# A minibinder on acyl-CoA-binding protein

The binder covered a loop and the neighbouring helical surfaces of a flowering-plant acyl-CoA-binding protein, where a largely nonpolar patch lay beside a tyrosine and several charged side chains.

Target sequence: MGLKEEFEEHAEKVKTLPAAPSNDDMLILYGLYKQATVGPVNTSRPGMFNMREKYKWDAWKAVEGKSKEEAMGDYITKVKQLFEAAGSS

Starting binder: SLEDELSGEGVRRARAFADSFYEEASKKFGSAEAILWWLQFMIILNDGEFSNDQFDLMEELVRERIRQ

Structure prediction before any mutation:
Amino acid sequence: MGLKEEFEEHAEKVKTLPAAPSNDDMLILYGLYKQATVGPVNTSRPGMFNMREKYKWDAWKAVEGKSKEEAMGDYITKVKQLFEAAGSS
Amino acid sequence: SLEDELSGEGVRRARAFADSFYEEASKKFGSAEAILWWLQFMIILNDGEFSNDQFDLMEELVRERIRQ
């Protein structure tokens, strides 16, 4: 299975987590997903009128140095870690 | 109210999402807090599919379903 196909599988699989991850982990997944699918941030940082959009943009900005392939791999790793945490005691 | 603004196609999409979301989330979780937190996760996973106003409507619709 190729990297892109595995990434796409994990993007679907993450919707089956038994509970939502922490806010920080949601933002990590968001940033890596945007870097993997779009590439580096291509918009201006949102203003103070929308803190949710600002947090999302900052999460995307934080990974702008990664290649799309690196972002895909890191996304897959993060999803696996979240499932391990949900199943591990 | 957001109900007074419900005549558009974007509003219909948001309502459909909220209804489908609640059907599944209510089976998965036993508390309002867990359902609403799961909604935040689904919102971030669907970034770019809806506007912020549509997400706000989804939250209100889900809270309404919880109150029933």
């Amino acid at each position: 299975m190729g990297l892109k196909e595995e990434f796409e599988e994990h993007a679907e699989k993450v919707k089956t987590l038994p509970a939502a991850p922490s806010n920080d982990d949601m933002l990590i997944l968001y940033g890596l997903y945007k870097q993997a699918t779009v590439g580096p941030v291509n918009t201006s940082r949102p203003g103070m009128f929308n803190m949710r959009e600002k947090y999302k943009w900052d999460a995307w900005k934080a990974v702008e140095g990664k290649s799309k392939e690196e972002a895909m791999g890191d996304y897959i790793t993060k999803v696996k870690q979240l499932f391990e945490a949900a199943g591990s005691s | 109210s957001l109900e007074d603004e419900l005549s558009g196609e974007g509003v219909r999409r948001a309502r459909a999402f909220a209804d489908s979301f609640y059907e599944e989330a209510s089976k998965k979780f036993g508390s309002a807090e867990a359902i609403l937190w799961w909604l935040q996760f689904m919102i971030i996973l669907n970034d770019g599919e809806f506007s912020n106003d549509q997400f706000d409507l989804m939250e209100e619709l889900v809270r309404e379903r919880i109150r029933q």

Each step was compared with the baseline, the best design up to that point. All structures and binding effects here were predicted by computation, not measured. Substitutions were always in the binder.

## The target loop and the interface rim

In step 1, Lys28Tyr with Trp37Tyr seemed highly unfavorable to predicted binding. Binder Lys28 had hydrogen-bonded to the backbone of target Leu17, and binder Trp37 to that of target Pro21. The variant had no reliable placement, leaving its contacts unknown. Tyrosine may have put its hydrogen-bond donor out of reach at either site. The starting design remained the baseline.

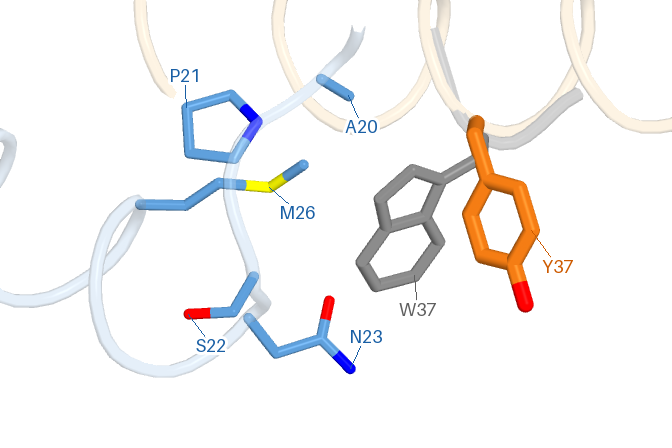
Trp37Tyr, with the old side chain gray, the new one orange, and target Ala20, Pro21, Ser22, Asn23 and Met26 blue. The close-ups each come from a single predicted structure, whose polar contacts are dashed; only those that persist from model to model count as bonds in the text.

Under Leu45Phe, Asn52Tyr and Asp56Glu in step 2, modelled affinity fell sharply. The original residues had met target Val14, Glu53 and, faintly, Arg52, respectively. Every replacement was larger, so crowding was plausible, but no dependable complex emerged to show it.

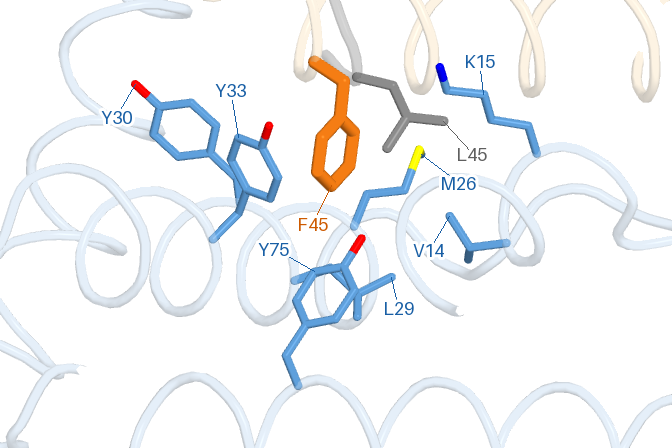
Leu45Phe near target Val14, Lys15, Leu29 and Tyr33.

Step 3 evaluated Lys28Phe, Trp37Met and Asp47Met, which badly hurt predicted binding. Binder Asp47, in a loop, had hydrogen-bonded to target Tyr30 and formed a salt bridge with target Lys56. Nonpolar replacements could supply neither these links nor the backbone hydrogen bonds, perhaps explaining why the binder found no settled position.

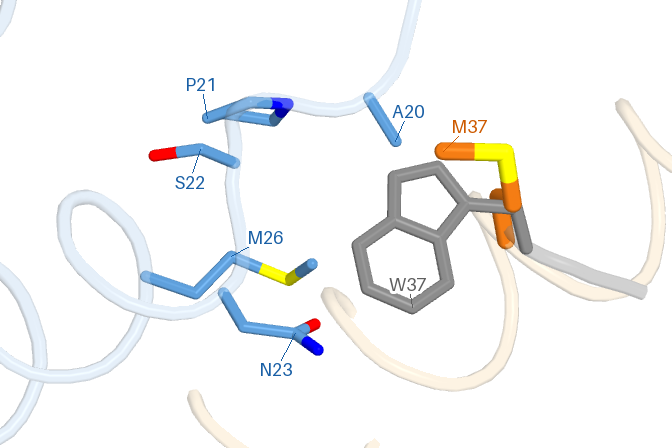
Trp37Met beside target Ala20, Pro21 and Met26.

Ser20Arg and Trp38Arg, in step 4, were expected to lower affinity greatly. Binder Ser20, on helix 1, had made no lasting contact, whereas Trp38, on helix 2, had lain against target Lys15, Leu17, Ala19 and Ala20. Docking became uncertain. A flexible cation probably substituted poorly for a broad ring on this surface.

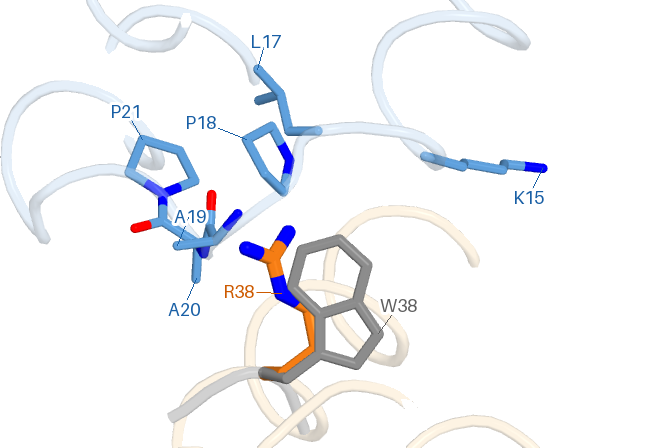
Trp38Arg overlaid on the baseline pose, with target Lys15, Leu17, Ala19 and Ala20.

## The nonpolar centre and its flanks

Step 5 paired Phe41Gln with Asp47Tyr and seemed to hurt computed binding severely. Phe41, on binder helix 2, had nestled among target Val14, Leu17, Ala20, Pro21, Met26 and Leu29. No trustworthy arrangement resulted. Burying an amide there was probably costly, and tyrosine lacked the charge that had paired with target Lys56.

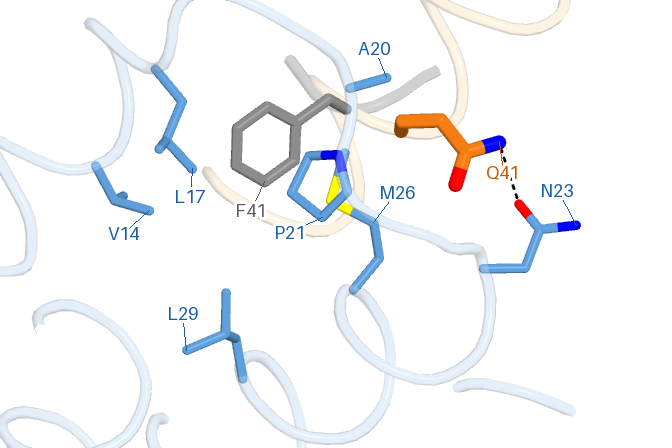
Phe41Gln among target Val14, Leu17, Met26 and Leu29.

Phe29Leu, Trp38Leu and Phe41Lys in step 6 brought a large predicted impairment. Phe29, in a binder loop, had rested on target Ala19. Three contacting rings disappeared together, and lysine brought charge to the position facing the nonpolar centre. Either could have left the binding mode unresolved.

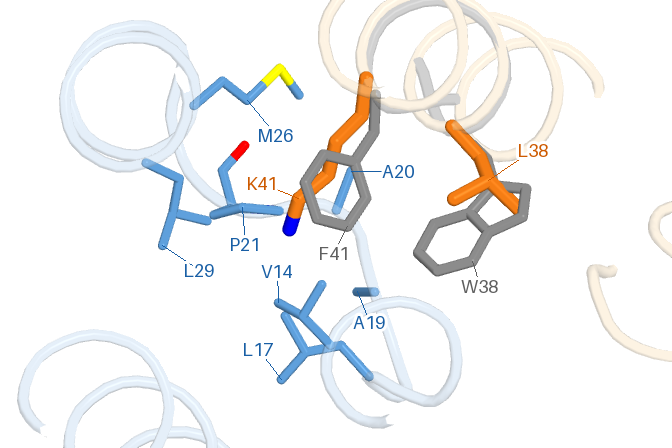
Phe41Lys and Trp38Leu overlaid on the baseline pose, near target Leu17, Ala20 and Met26.

In step 7, Phe41Tyr with Asp47Tyr appeared strongly unfavorable to modelled binding, and no clear complex formed. Binder position 41 kept its ring but gained a hydroxyl, potentially awkward among nonpolar neighbours. That cost could not be separated from removal of the Asp47 charge.

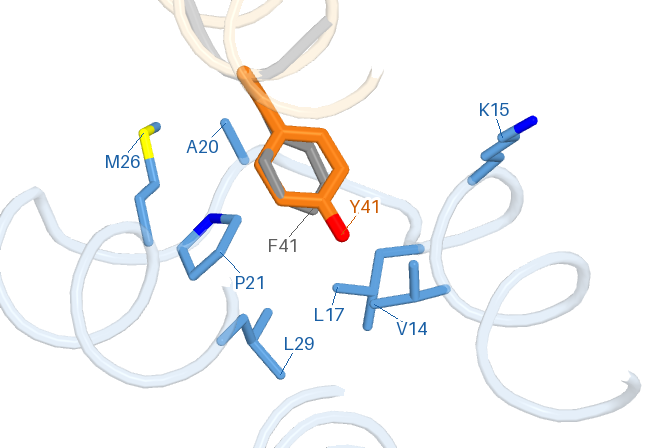
Phe41Tyr overlaid on the baseline pose, among target Val14, Pro21 and Leu29.

Under Phe29Met and Phe41Val in step 8, predicted affinity dropped steeply. Valine was probably too short to span target Val14, Met26 and Leu29 as phenylalanine had. With the placement in doubt, methionine's fit near target Ala19 could not be judged.

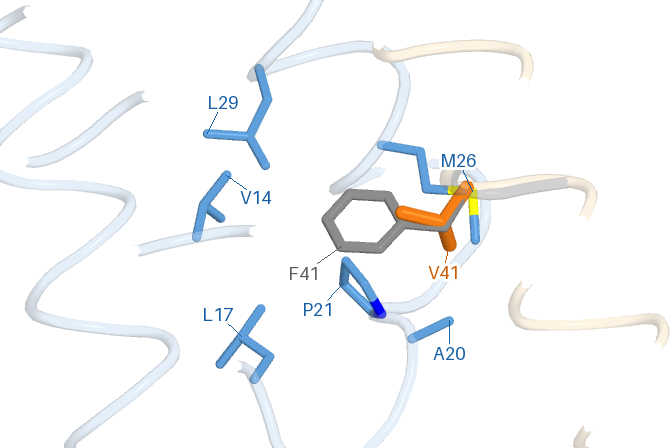
Phe41Val overlaid on the baseline pose, facing target Val14, Met26 and Leu29.

Step 9 tested Trp38Met, Ile44Phe and Asp47Met, which greatly harmed computed binding. Ile44, on binder helix 2, had fitted against target Met26, Tyr30 and Lys56. A ring might have crowded that space, but the tryptophan and the acid were also gone, and no credible geometry distinguished these causes.

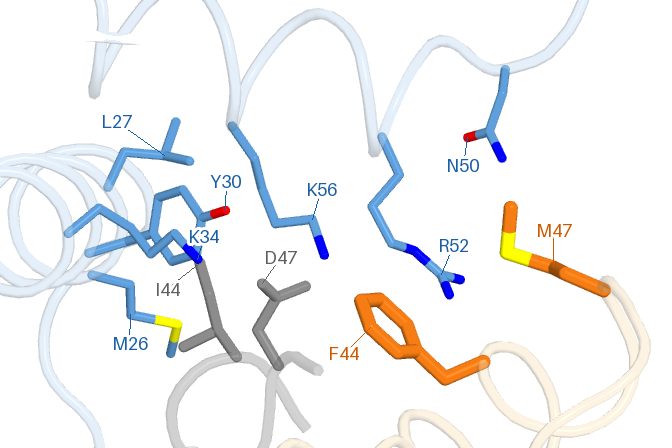
Ile44Phe and Asp47Met overlaid on the baseline pose, near target Met26, Tyr30 and Lys56.

Lys28Tyr, Trp37Ile and Phe41Ile, in step 10, were expected to weaken affinity drastically. They replaced both side chains that had hydrogen-bonded to the target loop, along with the central ring. The binder's position became indeterminate, suggesting that hydrophobic character alone could not replace those contacts.

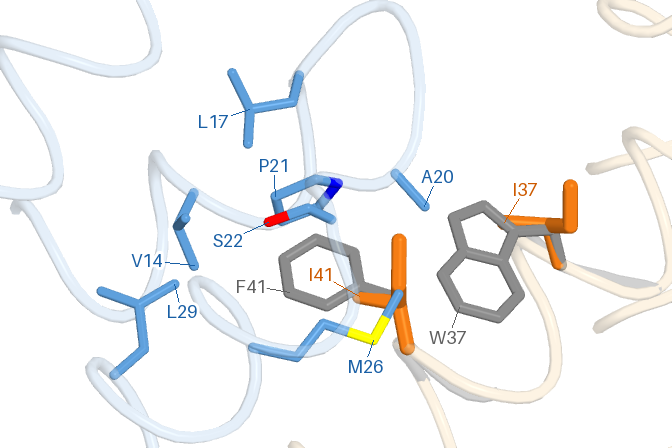
Trp37Ile and Phe41Ile overlaid on the baseline pose, near target Ala20, Pro21 and Met26.

## Helix 2 and its adjoining loops

Phe29Met with Trp37Val in step 11 gave a predicted improvement and became the baseline. Binder Met29 only grazed target Pro18 and Ala19. Val37 skimmed target Ala20 and Met26, giving up tryptophan's packing and backbone hydrogen bond, while binder Met42 gained contact with target Lys15. A smaller residue may have let helix 2 sit more comfortably, though the thinner contacts did not themselves explain the gain.

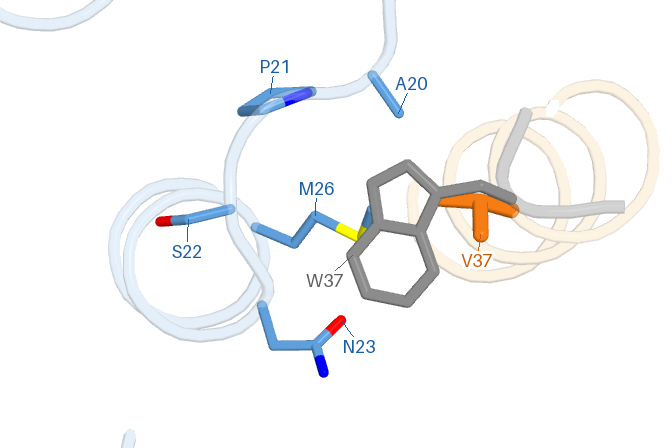
Trp37Val beside target Ala20, Pro21 and Met26.

In step 12, Met29Phe with Asp47Phe was a probable impairment in the prediction and was not kept. Binder Phe29 again rested on target Ala19. Phe47 lay against target Tyr30, Tyr33 and Lys34, but forfeited aspartate's hydrogen bond to target Tyr30 and its salt bridges, in this baseline, to target Lys34 and Lys56. Binder Leu45 replaced Met42 against target Lys15, and binder Phe41 lost target Val14. The added packing apparently did not repay these losses.

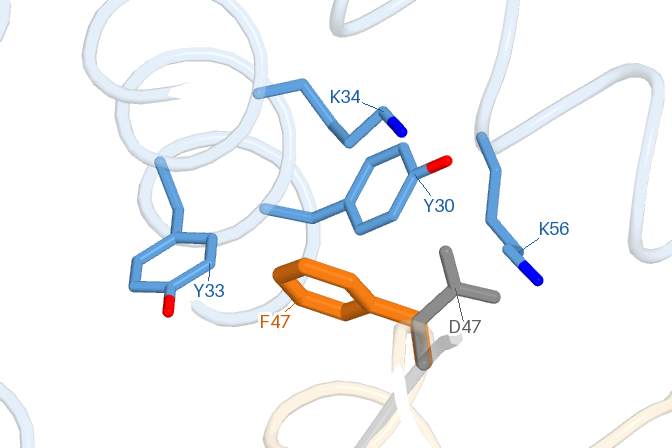
Asp47Phe with target Tyr30, Tyr33, Lys34 and Lys56.

Placed in the baseline at step 13, Ile44Leu and Asp47Pro seemed very unfavorable to predicted binding, with no convincing complex. Leucine preserved the size and nonpolar character of the residue facing target Met26 and Tyr30. Proline removed the acid and restricted the binder loop, making it the likelier cause.

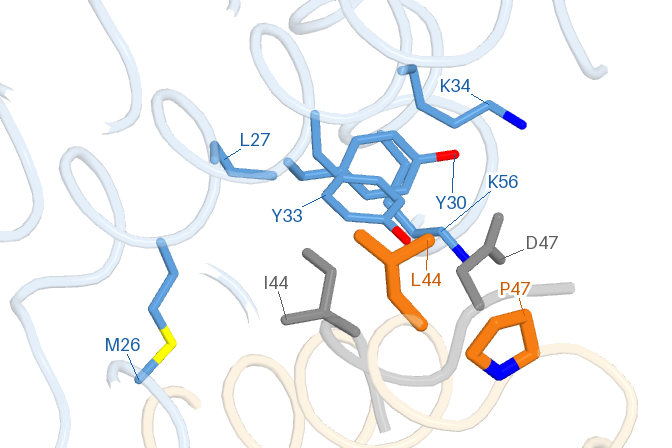
Ile44Leu and Asp47Pro near target Met26, Tyr30, Lys34 and Lys56.

Under Phe41Ala and Asn52Glu in step 14, computed affinity plunged and the docking was ambiguous. Alanine probably left the nonpolar centre unfilled. Asn52, on binder helix 3, had lightly contacted target Glu53, so glutamate may also have introduced repulsion.

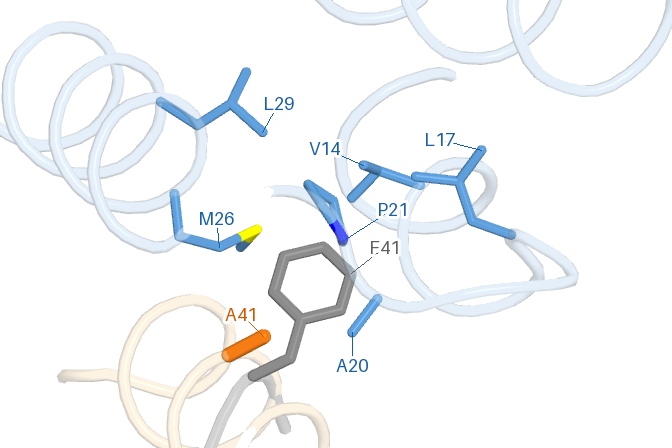
Phe41Ala facing target Val14, Leu17, Met26 and Leu29.

Step 15 assessed Trp38Tyr, Gln40Trp and Phe41Val, which severely hurt modelled binding. Binder Gln40 had only brushed target Arg52. Adding bulk at that margin apparently could not offset smaller side chains against the target's loop and centre, although the new contacts could not be established.

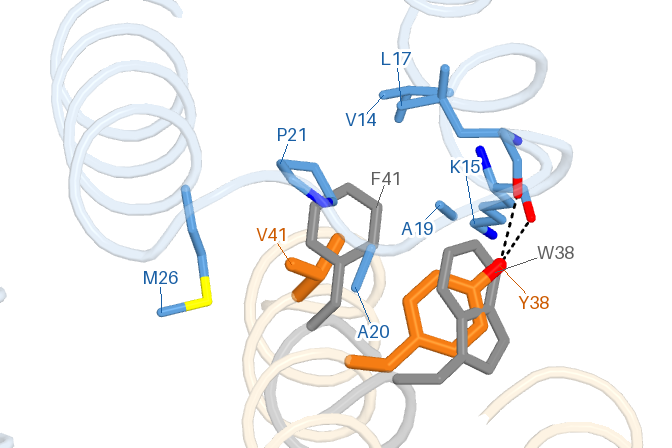
Phe41Val and Trp38Tyr near target Val14, Leu17, Ala20 and Met26.

## Helix 2 and the outer helices

Glu5Tyr, Met29Phe and Ile44Leu, in step 16, were expected to raise affinity, and all were carried forward. Binder position 5, on helix 1, made no persistent contact before or after. Phe29 restored fuller packing against target Ala19, and Leu44 kept isoleucine's partners, target Met26, Tyr30 and Lys56. Either might have improved the fit, but neither was isolated. Leucine's acceptance here pointed further toward proline in step 13.

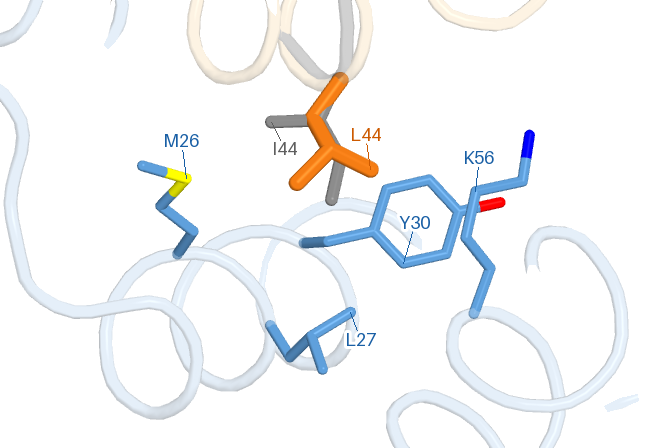
Ile44Leu with target Met26, Leu27, Tyr30 and Lys56.

Step 17 combined Phe29Pro with Trp38Gln and seemed to damage predicted binding heavily. Binder Pro29 no longer held target Ala19, and Gln38 retained only a glancing contact with target Lys15. The binder shifted: its Lys28 lost target Leu17 and Pro18, and its Asp56 lost a salt bridge to target Arg52. The two rings had probably helped position the wider interface.

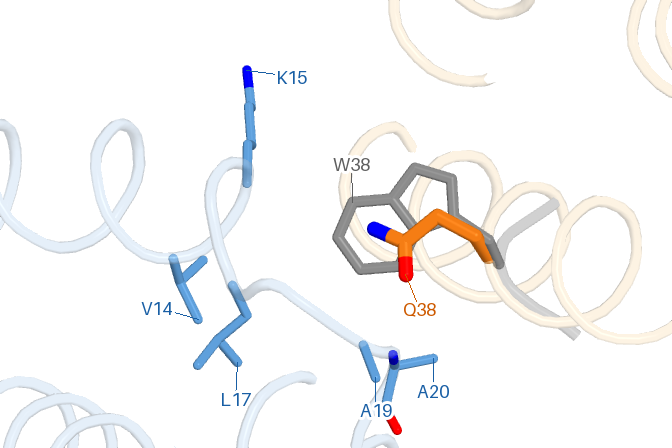
Trp38Gln beside target Lys15, Leu17, Ala19 and Ala20.

Val37Ser with Phe55Val in step 18 was a computed improvement and became the baseline. Ser37, like valine, made only light contact with target Ala20 and Met26. On binder helix 3, Val55 just reached target Arg52, where phenylalanine had made no consistent contact. Binder Phe41 lost target Ala20. These small differences left the gain unexplained.

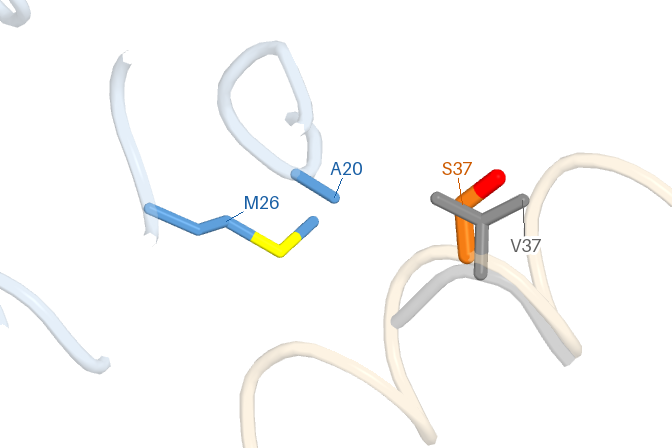
Val37Ser beside target Ala20 and Met26.

In step 19, Lys28Val with Trp38Ile appeared strongly unfavorable to predicted binding. Val28 lost both the backbone hydrogen bond to target Leu17 and the contact with target Pro18. Of tryptophan's partners, Ile38 kept only target Ala20. Binder Met42 and Leu45 picked up target Lys15, apparently too little to compensate for uncovering the loop.

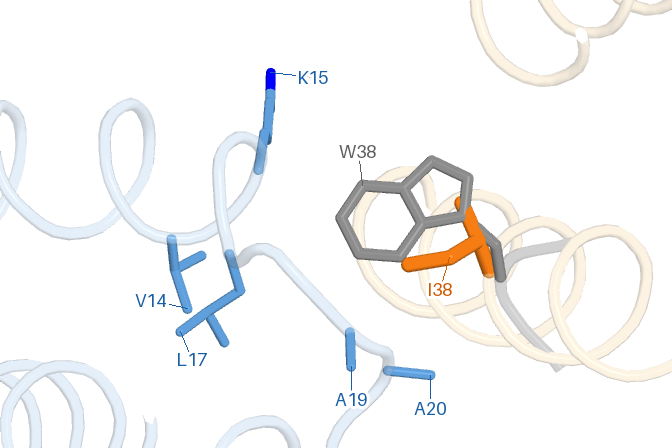
Trp38Ile beside target Lys15, Leu17, Ala19 and Ala20.

## The whole interface

The best design came from step 18 and was predicted to bind far better than the start. It carried Glu5Tyr, Trp37Ser, Ile44Leu and Phe55Val.

Final binder: SLEDYLSGEGVRRARAFADSFYEEASKKFGSAEAILSWLQFMILLNDGEFSNDQVDLMEELVRERIRQ

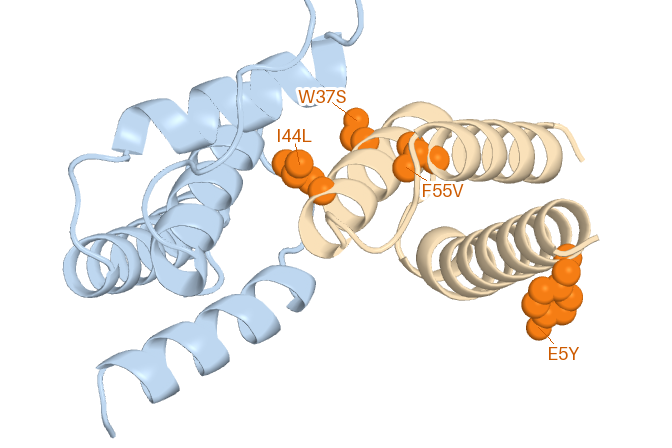
The final complex, with the target pale blue, the binder pale orange and side chains differing from the start as orange spheres.

The predictions favored binder Phe41 in the nonpolar centre, Trp38 across the target loop, Lys28 hydrogen-bonding to that loop's backbone, and Asp47 pairing with target Tyr30 and Lys56. Every variant replacing one of these fared worse, although substitutions always came in groups, so individual contributions remained inferences.

Around them, the favored binder placed nonpolar Phe29 against target Ala19, Leu44 against target Met26 and Tyr30, and Leu45 against target Val14, with its acidic Glu59 paired to target Arg52. At binder position 37, a small side chain sufficed despite tryptophan's wider contacts. The predictions argued against shrinking the rings at binder positions 38 and 41 or making them more polar, and against trading the polar links at 28 and 47 for hydrophobic side chains.